# A nanobody against ThiS

A lone glutamate sits among the mostly hydrophobic and small residues of this site on ThiS, a thiamine biosynthesis protein from Chloroflexota. Nothing here is measured in a laboratory: structures and outcomes alike are computed.

Target: MRETKITVNGEDQPYREQTVAELLAMQGIAPDQAGIAVAVNGKVIVRGRWQEHRLQPNDRVEIVKAVAGG

Starting nanobody: EVQLVESGGGLVQPGGSLRLSCAASGFTFSEAFMSWVRQAPGKGLEWVAFILDHNGYTDYVDSVKGRFTISRDNAKKSLYLQMNSLRAEDTAVYYCAKVSTTRLGDDSRGQGTLVTVSS

Predicted complex (target, then binder):
């Protein structure tokens, strides 16, 4: 179905079976990187649960990445 | 237009405290993710802390955990940073920032307020 997707920071991408940690890795975000927060459908998923939280079709994901040191 | 005005910086001795404030306008403050970043002399920007609109979730860079507290007052459209047990390495210009969730690294920042920690 063409409606199988998630939204990441306001942009659609294909749904695939993955955890929050796996989605972050695809964005180039290390599991221990400081200044990162993730919310799914308006609820924060704490870092300790990133590896276990499985995304679902039509999830709305917000990734917050604070300005990191240069 | 996003406007952020920091205040509360100054000269303080090691071990002292300061409270920074940021007055925000030009956006719906209660829905915004906010942060403090700093730039030490001759160094790049370093993220210090953020606070989300959802549940008031906060996080800090390791070097300030237990010493700094970020907070917000949505009614006053204000962001705060309580800095305790200050050290020389905390000397920097501190910026209030509105975190962009659509363009990473494109946060809006104010003009900054200088904190100098020195004897």
């Amino acid at each position: 179905m063409r409606e199988t997707k998630i939204t990441v920071n306001g942009e659609d991408q294909p749904y695939r079976e993955q955890t929050v940690a796996e989605l972050l890795a695809m964005q180039g975000i290390a599991p221990d990187q400081a200044g990162i927060a993730v919310a799914v459908n308006g609820k924060v998923i704490v870092r300790g649960r990133w590896q276990e939280h499985r995304l679902q079709p039509n999830d709305r994901v917000e990734i917050v990445k604070a300005v990191a040191g240069g | 237009e996003v406007q952020l005005v920091e205040s509360g910086g100054g000269l303080v001795q090691p071990g002292g405290s300061l409270r920074l404030s940021c007055a925000a306008s030009g956006f719906t403050f209660s829905e915004a993710f906010m942060s403090w970043v700093r730039q030490a002399p001759g160094k790049g920007l370093e993220w210090v802390a953020f606070i989300l609109d959802h549940n008031g979730y906060t996080d800090y860079v390791d070097s300030v955990k237990g010493r700094f507290t970020i907070s917000r007052d949505n009614a006053k459209k204000s962001l705060y940073l309580q800095m305790n047990s200050l050290r020389a390495e905390d000397t920097a210009v501190y910026y209030c920032a509105k975190v962009s969730t659509t363009r990473l690294g494109d946060d809006s920042r104010g003009q900054g307020t200088l904190v100098t920690v020195s004897s």

Numbering is sequential along each chain, with no antibody scheme. Each candidate edits the binder and is compared with the baseline, the best design so far.

## CDR2 and CDR3 against the target's strands

Q: What do Phe50His and Leu104Asp do together?

A: The predicted effect is negative. Binder Phe50 rests against target Gly35, Ile36 and Ala37, and binder Leu104 against target Lys65. The candidate cannot be placed reliably, perhaps because polar groups replace hydrophobic packing.

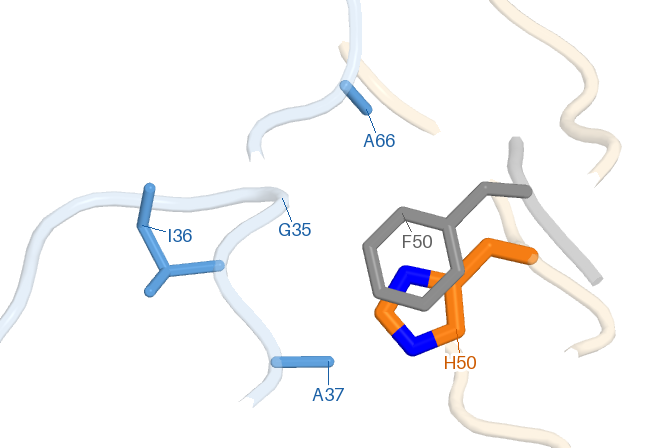
Phe50His near target Gly35, Ile36, Ala37 and Ala66, with the old side chain gray, the new one orange and target residues blue. These views use one predicted model apiece and draw its polar contacts as dashes; the text follows the consensus of the predictions, so the two can differ.

Q: How do His54Asn and Val99Leu fare?

A: The candidate is predicted to bind worse. Binder His54 only grazes target Gly42 and Glu62, as binder Val99 does target Val64 and Lys65. With no dependable new structure, these faint contacts leave the loss unexplained.

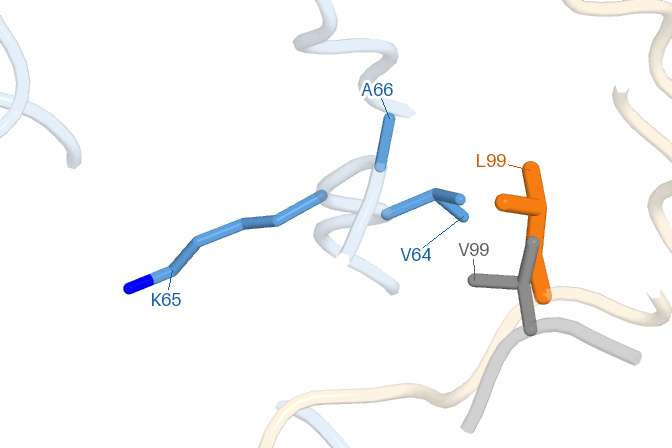
Val99Leu beside target Val64, Lys65 and Ala66.

Q: What about Leu52Met with Thr101Leu?

A: The pair is predicted to be deleterious. In the baseline, Leu52 meets target Val64, and Thr101 makes a backbone hydrogen bond to target Asn9. The candidate's placement is uncertain, and either edit could be responsible.

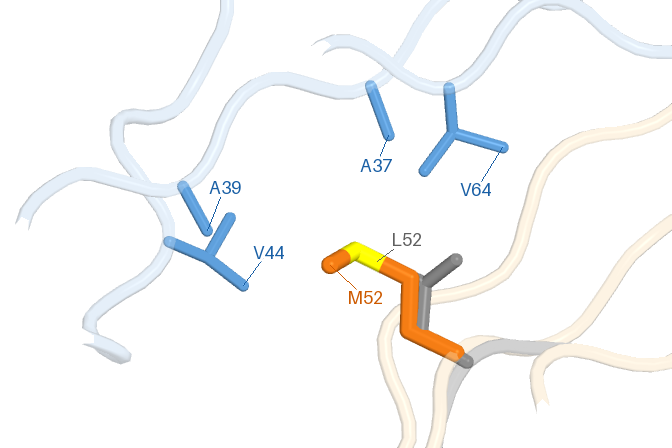
Leu52Met with target Ala37, Ala39, Val44 and Val64.

## CDR1 beside target Val64

Q: What follows from Phe33Asn alone?

A: It is predicted to be beneficial and joins the baseline. The phenylalanine presses against target Val64, whereas asparagine hardly reaches it. A smaller, more polar side chain may let neighbouring binder residues settle closer.

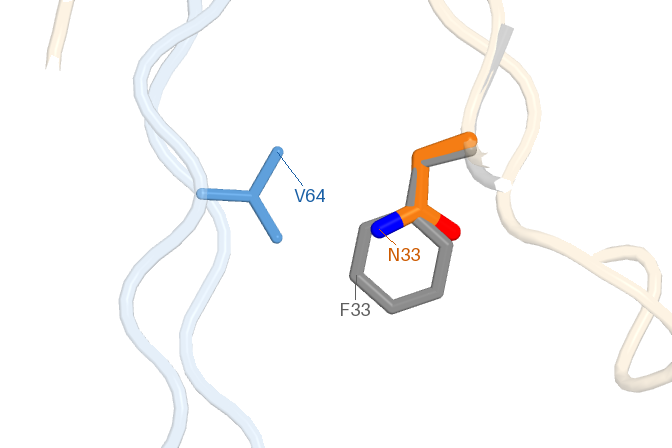
Phe33Asn next to target Val64.

## The hydrophobic face and its rim

Q: How does Phe50Thr with Val99Leu compare?

A: The predicted effect is strongly negative. Binder Phe50 now covers target Gly35, Ile36, Ala37 and Ala66, while binder Val99 sits against target Val64 and Ala66. No reliable arrangement emerges; threonine may be too small to replace the ring, though that edit is not isolated.

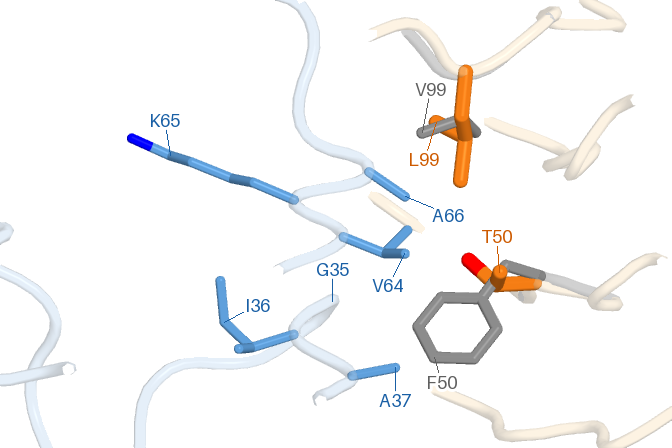
Phe50Thr and Val99Leu laid onto the baseline pose, near target Gly35 to Ala37 and Val64 to Ala66.

Q: What happens with Tyr57Phe and Thr101Tyr?

A: They are predicted to be deleterious. Binder residue 57 keeps target Val44 but loses Val46. Where threonine only brushes target Asn9, the new tyrosine lies against target Asn9, Glu62, Ile63 and Val64 and hydrogen-bonds to the glutamate. Added contacts need not improve a design.

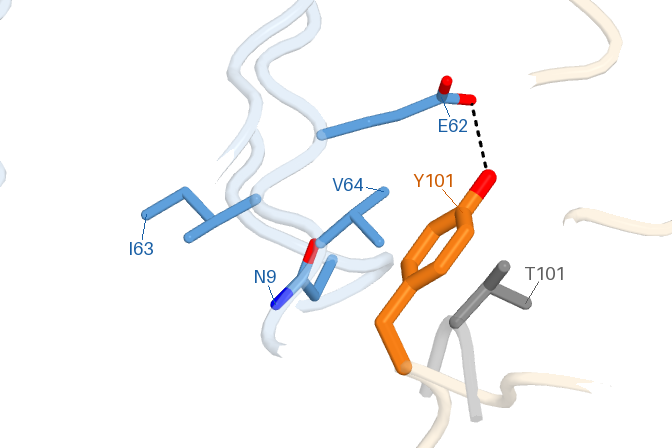
Thr101Tyr among target Asn9, Glu62, Ile63 and Val64.

Q: And Asn33Leu with Leu104Trp?

A: This candidate is predicted to bind far worse. Binder Asn33 skims target Val64, and binder Leu104 fits against target Ile63 and Lys65. The new complex is uncertain; lost polarity at 33 or extra bulk at 104 could be the cause.

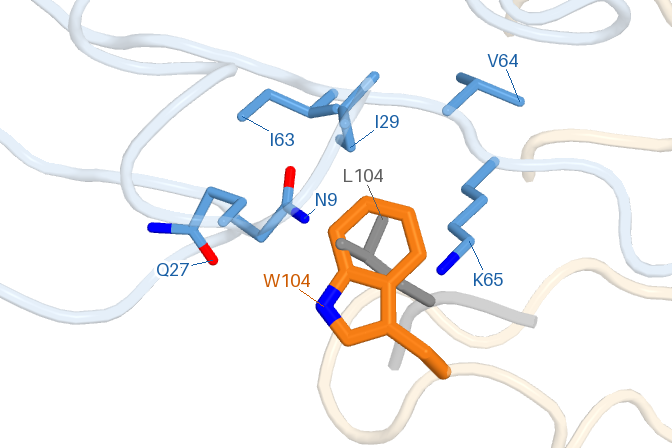
Leu104Trp near target Gln27, Ile29, Ile63 and Lys65.

Q: What does Phe50Ile do by itself?

A: Its predicted effect is negative. The ring spanning target Gly35, Ile36, Ala37 and Ala66 is gone, and no trustworthy placement remains. Hydrophobicity alone seems insufficient: glycine and alanine expose a shallow surface that probably suits a broad, nonpolar ring.

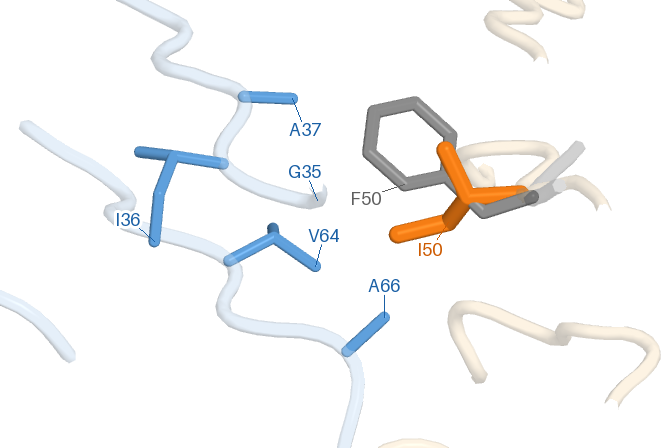
Phe50Ile with target Gly35, Ile36, Ala37, Val64 and Ala66.

Q: How do Val99Ile and Asp107Leu perform?

A: They are predicted to be strongly deleterious. Binder Val99 nestles against target Val64 and Ala66, while binder Asp107 lightly touches target Lys65, Ala66 and Val67. Crowding or the lost charge might matter, but the candidate's structure is too uncertain to tell.

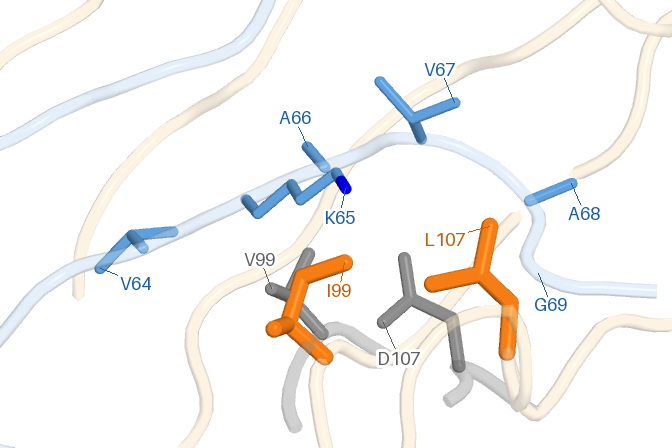
Val99Ile and Asp107Leu laid onto the baseline pose, along target Val64 to Gly69.

Q: What comes of Phe50Val with Tyr57Trp?

A: Predicted binding is far worse. Valine removes the ring over target Gly35 to Ala37 and Ala66, and tryptophan enlarges the one against target Val44 and Val46. No credible pose results, echoing the other edits at binder position 50.

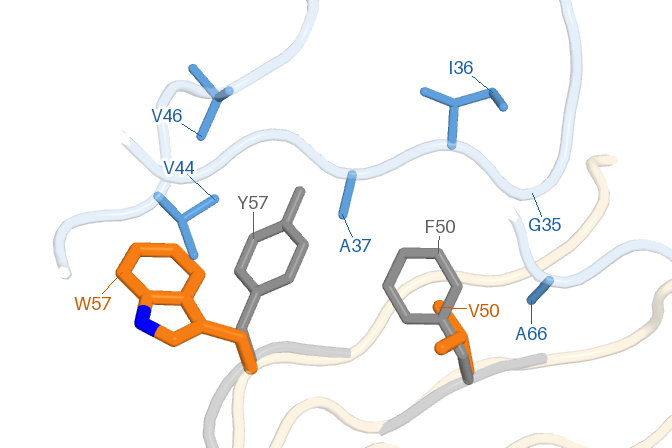
Phe50Val and Tyr57Trp laid onto the baseline pose, near target Gly35 to Ala37, Val44 and Val46.

Q: What about Tyr57Phe with Asp107Trp?

A: The predicted effect is strongly negative. Binder Tyr57, against target Val44 and Val46, loses its hydroxyl, while binder Asp107, just reaching target Lys65 to Val67, becomes bulky. The candidate has no dependable placement. Both hydrophobic replacements at 107 accompany large losses, though neither is tested alone.

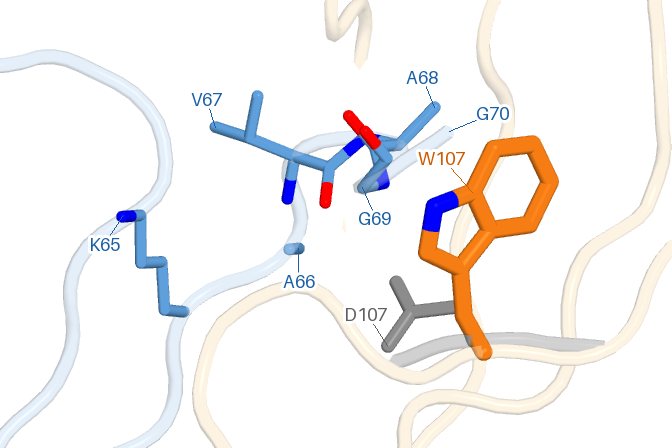
Asp107Trp laid onto the baseline pose, along target Lys65 to Gly70.

## Around the target's Glu62 strand and adjoining loop

Q: What do Asp53Lys and Asp106Ile do?

A: The candidate is predicted to bind far better and becomes the baseline. Neither aspartate contacts the target consistently. Now Lys53 forms a salt bridge with target Glu62, and Ile106 lies along target Ala66, Val67 and Ala68. Opposite charges and matched hydrophobic surfaces plausibly both help, but their shares are unknown.

Hydrogen bonds also appear from binder Asn33 to target Glu62, from binder Ser35 to the backbone of target Ala66, and between the backbones of binder Gly105 and target Lys65.

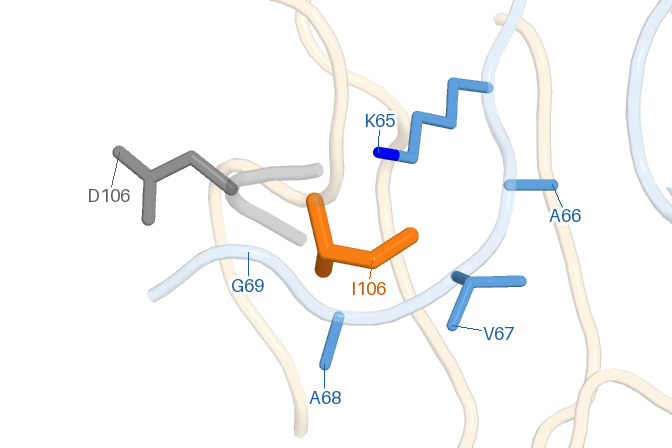
Asp106Ile beside target Lys65 to Gly69.

Q: How does this baseline respond to Phe50Pro?

A: The edit is predicted to be strongly deleterious, and the binder's position becomes uncertain. Proline probably cannot cover target Gly35, Ile36, Ala37 and Ala66 as phenylalanine does, and it may also distort the binder's backbone.

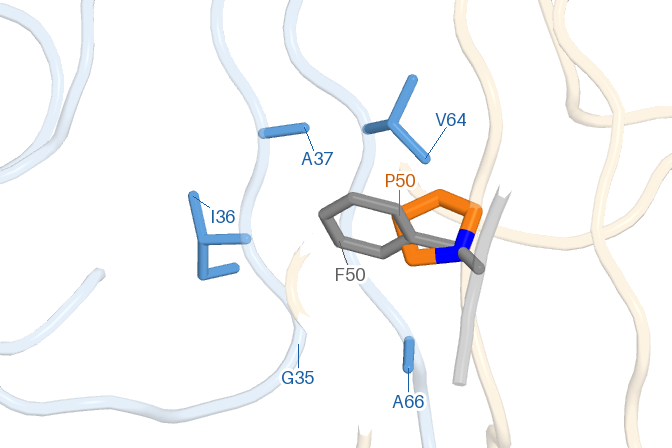
Phe50Pro near target Gly35, Ile36, Ala37, Val64 and Ala66.

Q: What is the effect of Asn33His with Val99Leu?

A: The pair is predicted to be neutral, so the baseline stays. His33 keeps the hydrogen bond to target Glu62 and adds contact with target Val64, which Leu99 gives up while retaining target Ala66. The Lys53 salt bridge disappears, as do the contacts of binder Ser35 and Ile106 with target Ala66. Gains and losses may cancel.

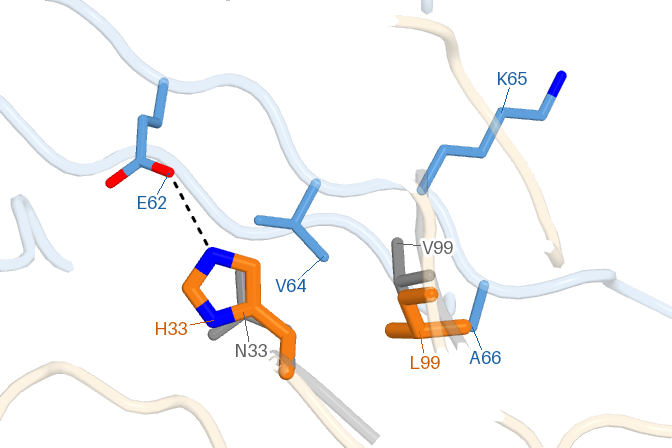
Val99Leu and Asn33His with target Glu62, Val64, Lys65 and Ala66.

Q: How do His54Trp and Thr101Asn fare?

A: The predicted effect is positive, and both edits enter the baseline. His54 touches target Ala39 and Gly42, hydrogen-bonding to the latter's backbone and to target Glu62. Trp54 trades those bonds for broad contact with target Ala39, Gly42, Val44, Glu62 and Val64. Binder Asn33 also loses its bond to target Glu62, while residue 101 only grazes target Asn9 before and after. The wider ring is a plausible cause, but the edits are not separated.

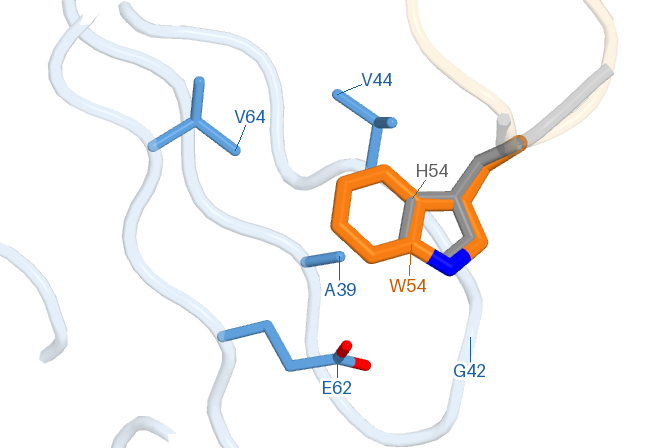
His54Trp among target Ala39, Gly42, Val44, Glu62 and Val64.

Q: What happens with Tyr57Trp and Leu104Tyr?

A: The candidate is predicted to bind worse. Trp57 retains target Val44 and Val46. Tyr104 keeps target Ile63 and Lys65, adds Ile29 and hydrogen-bonds to target Gln27. Binder Phe50 gains target Val64, while binder Ile106 loses target Ala66. These contacts do not clearly explain the decline.

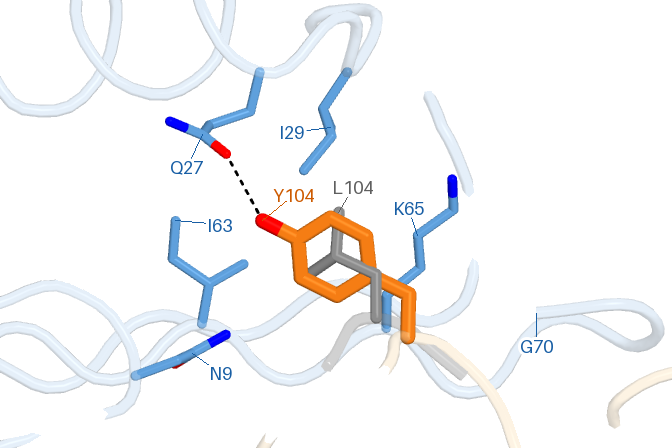
Leu104Tyr near target Gln27, Ile29, Ile63 and Lys65.

## The whole interface

The best design carries Phe33Asn, Asp53Lys, His54Trp, Thr101Asn and Asp106Ile. It is predicted to bind far better than the start, with a confidently modelled interface.

Final nanobody: EVQLVESGGGLVQPGGSLRLSCAASGFTFSEANMSWVRQAPGKGLEWVAFILKWNGYTDYVDSVKGRFTISRDNAKKSLYLQMNSLRAEDTAVYYCAKVSNTRLGIDSRGQGTLVTVSS

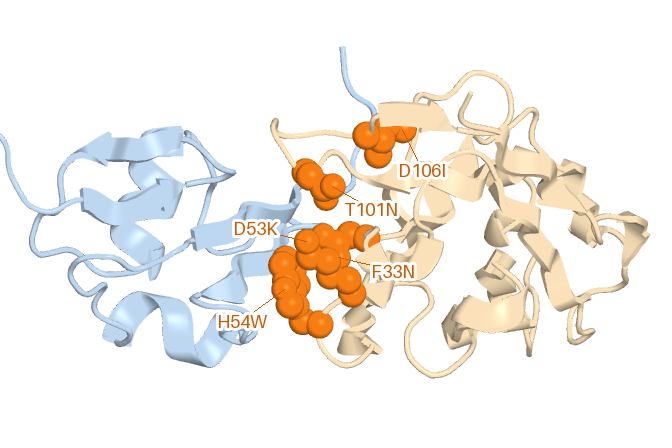
The final complex, with the target pale blue, the binder pale orange and side chains that differ from the start as orange spheres.

The predictions favor aromatic cover for the target's hydrophobic face: binder Phe50 over target Gly35 to Ala37, Trp54 around target Ala39, and Tyr57 against target Val44 and Val46. Framework Trp47, never edited, covers target Ala34, Gly35, Ala66 and Val67. The binder's aliphatic Leu52, Val99, Leu104 and Ile106 line target Ile63 to Ala68, where binder Gly105 adds a backbone hydrogen bond. The preferred design also offers target Glu62 a positive partner at 53 and keeps a polar residue at 33.

Above all, the predictions argue against replacing Phe50. With less certainty, because the edits come in pairs, they disfavor hydrophobic residues at binder position 107, acidic or aromatic ones at 104, and changes to Tyr57.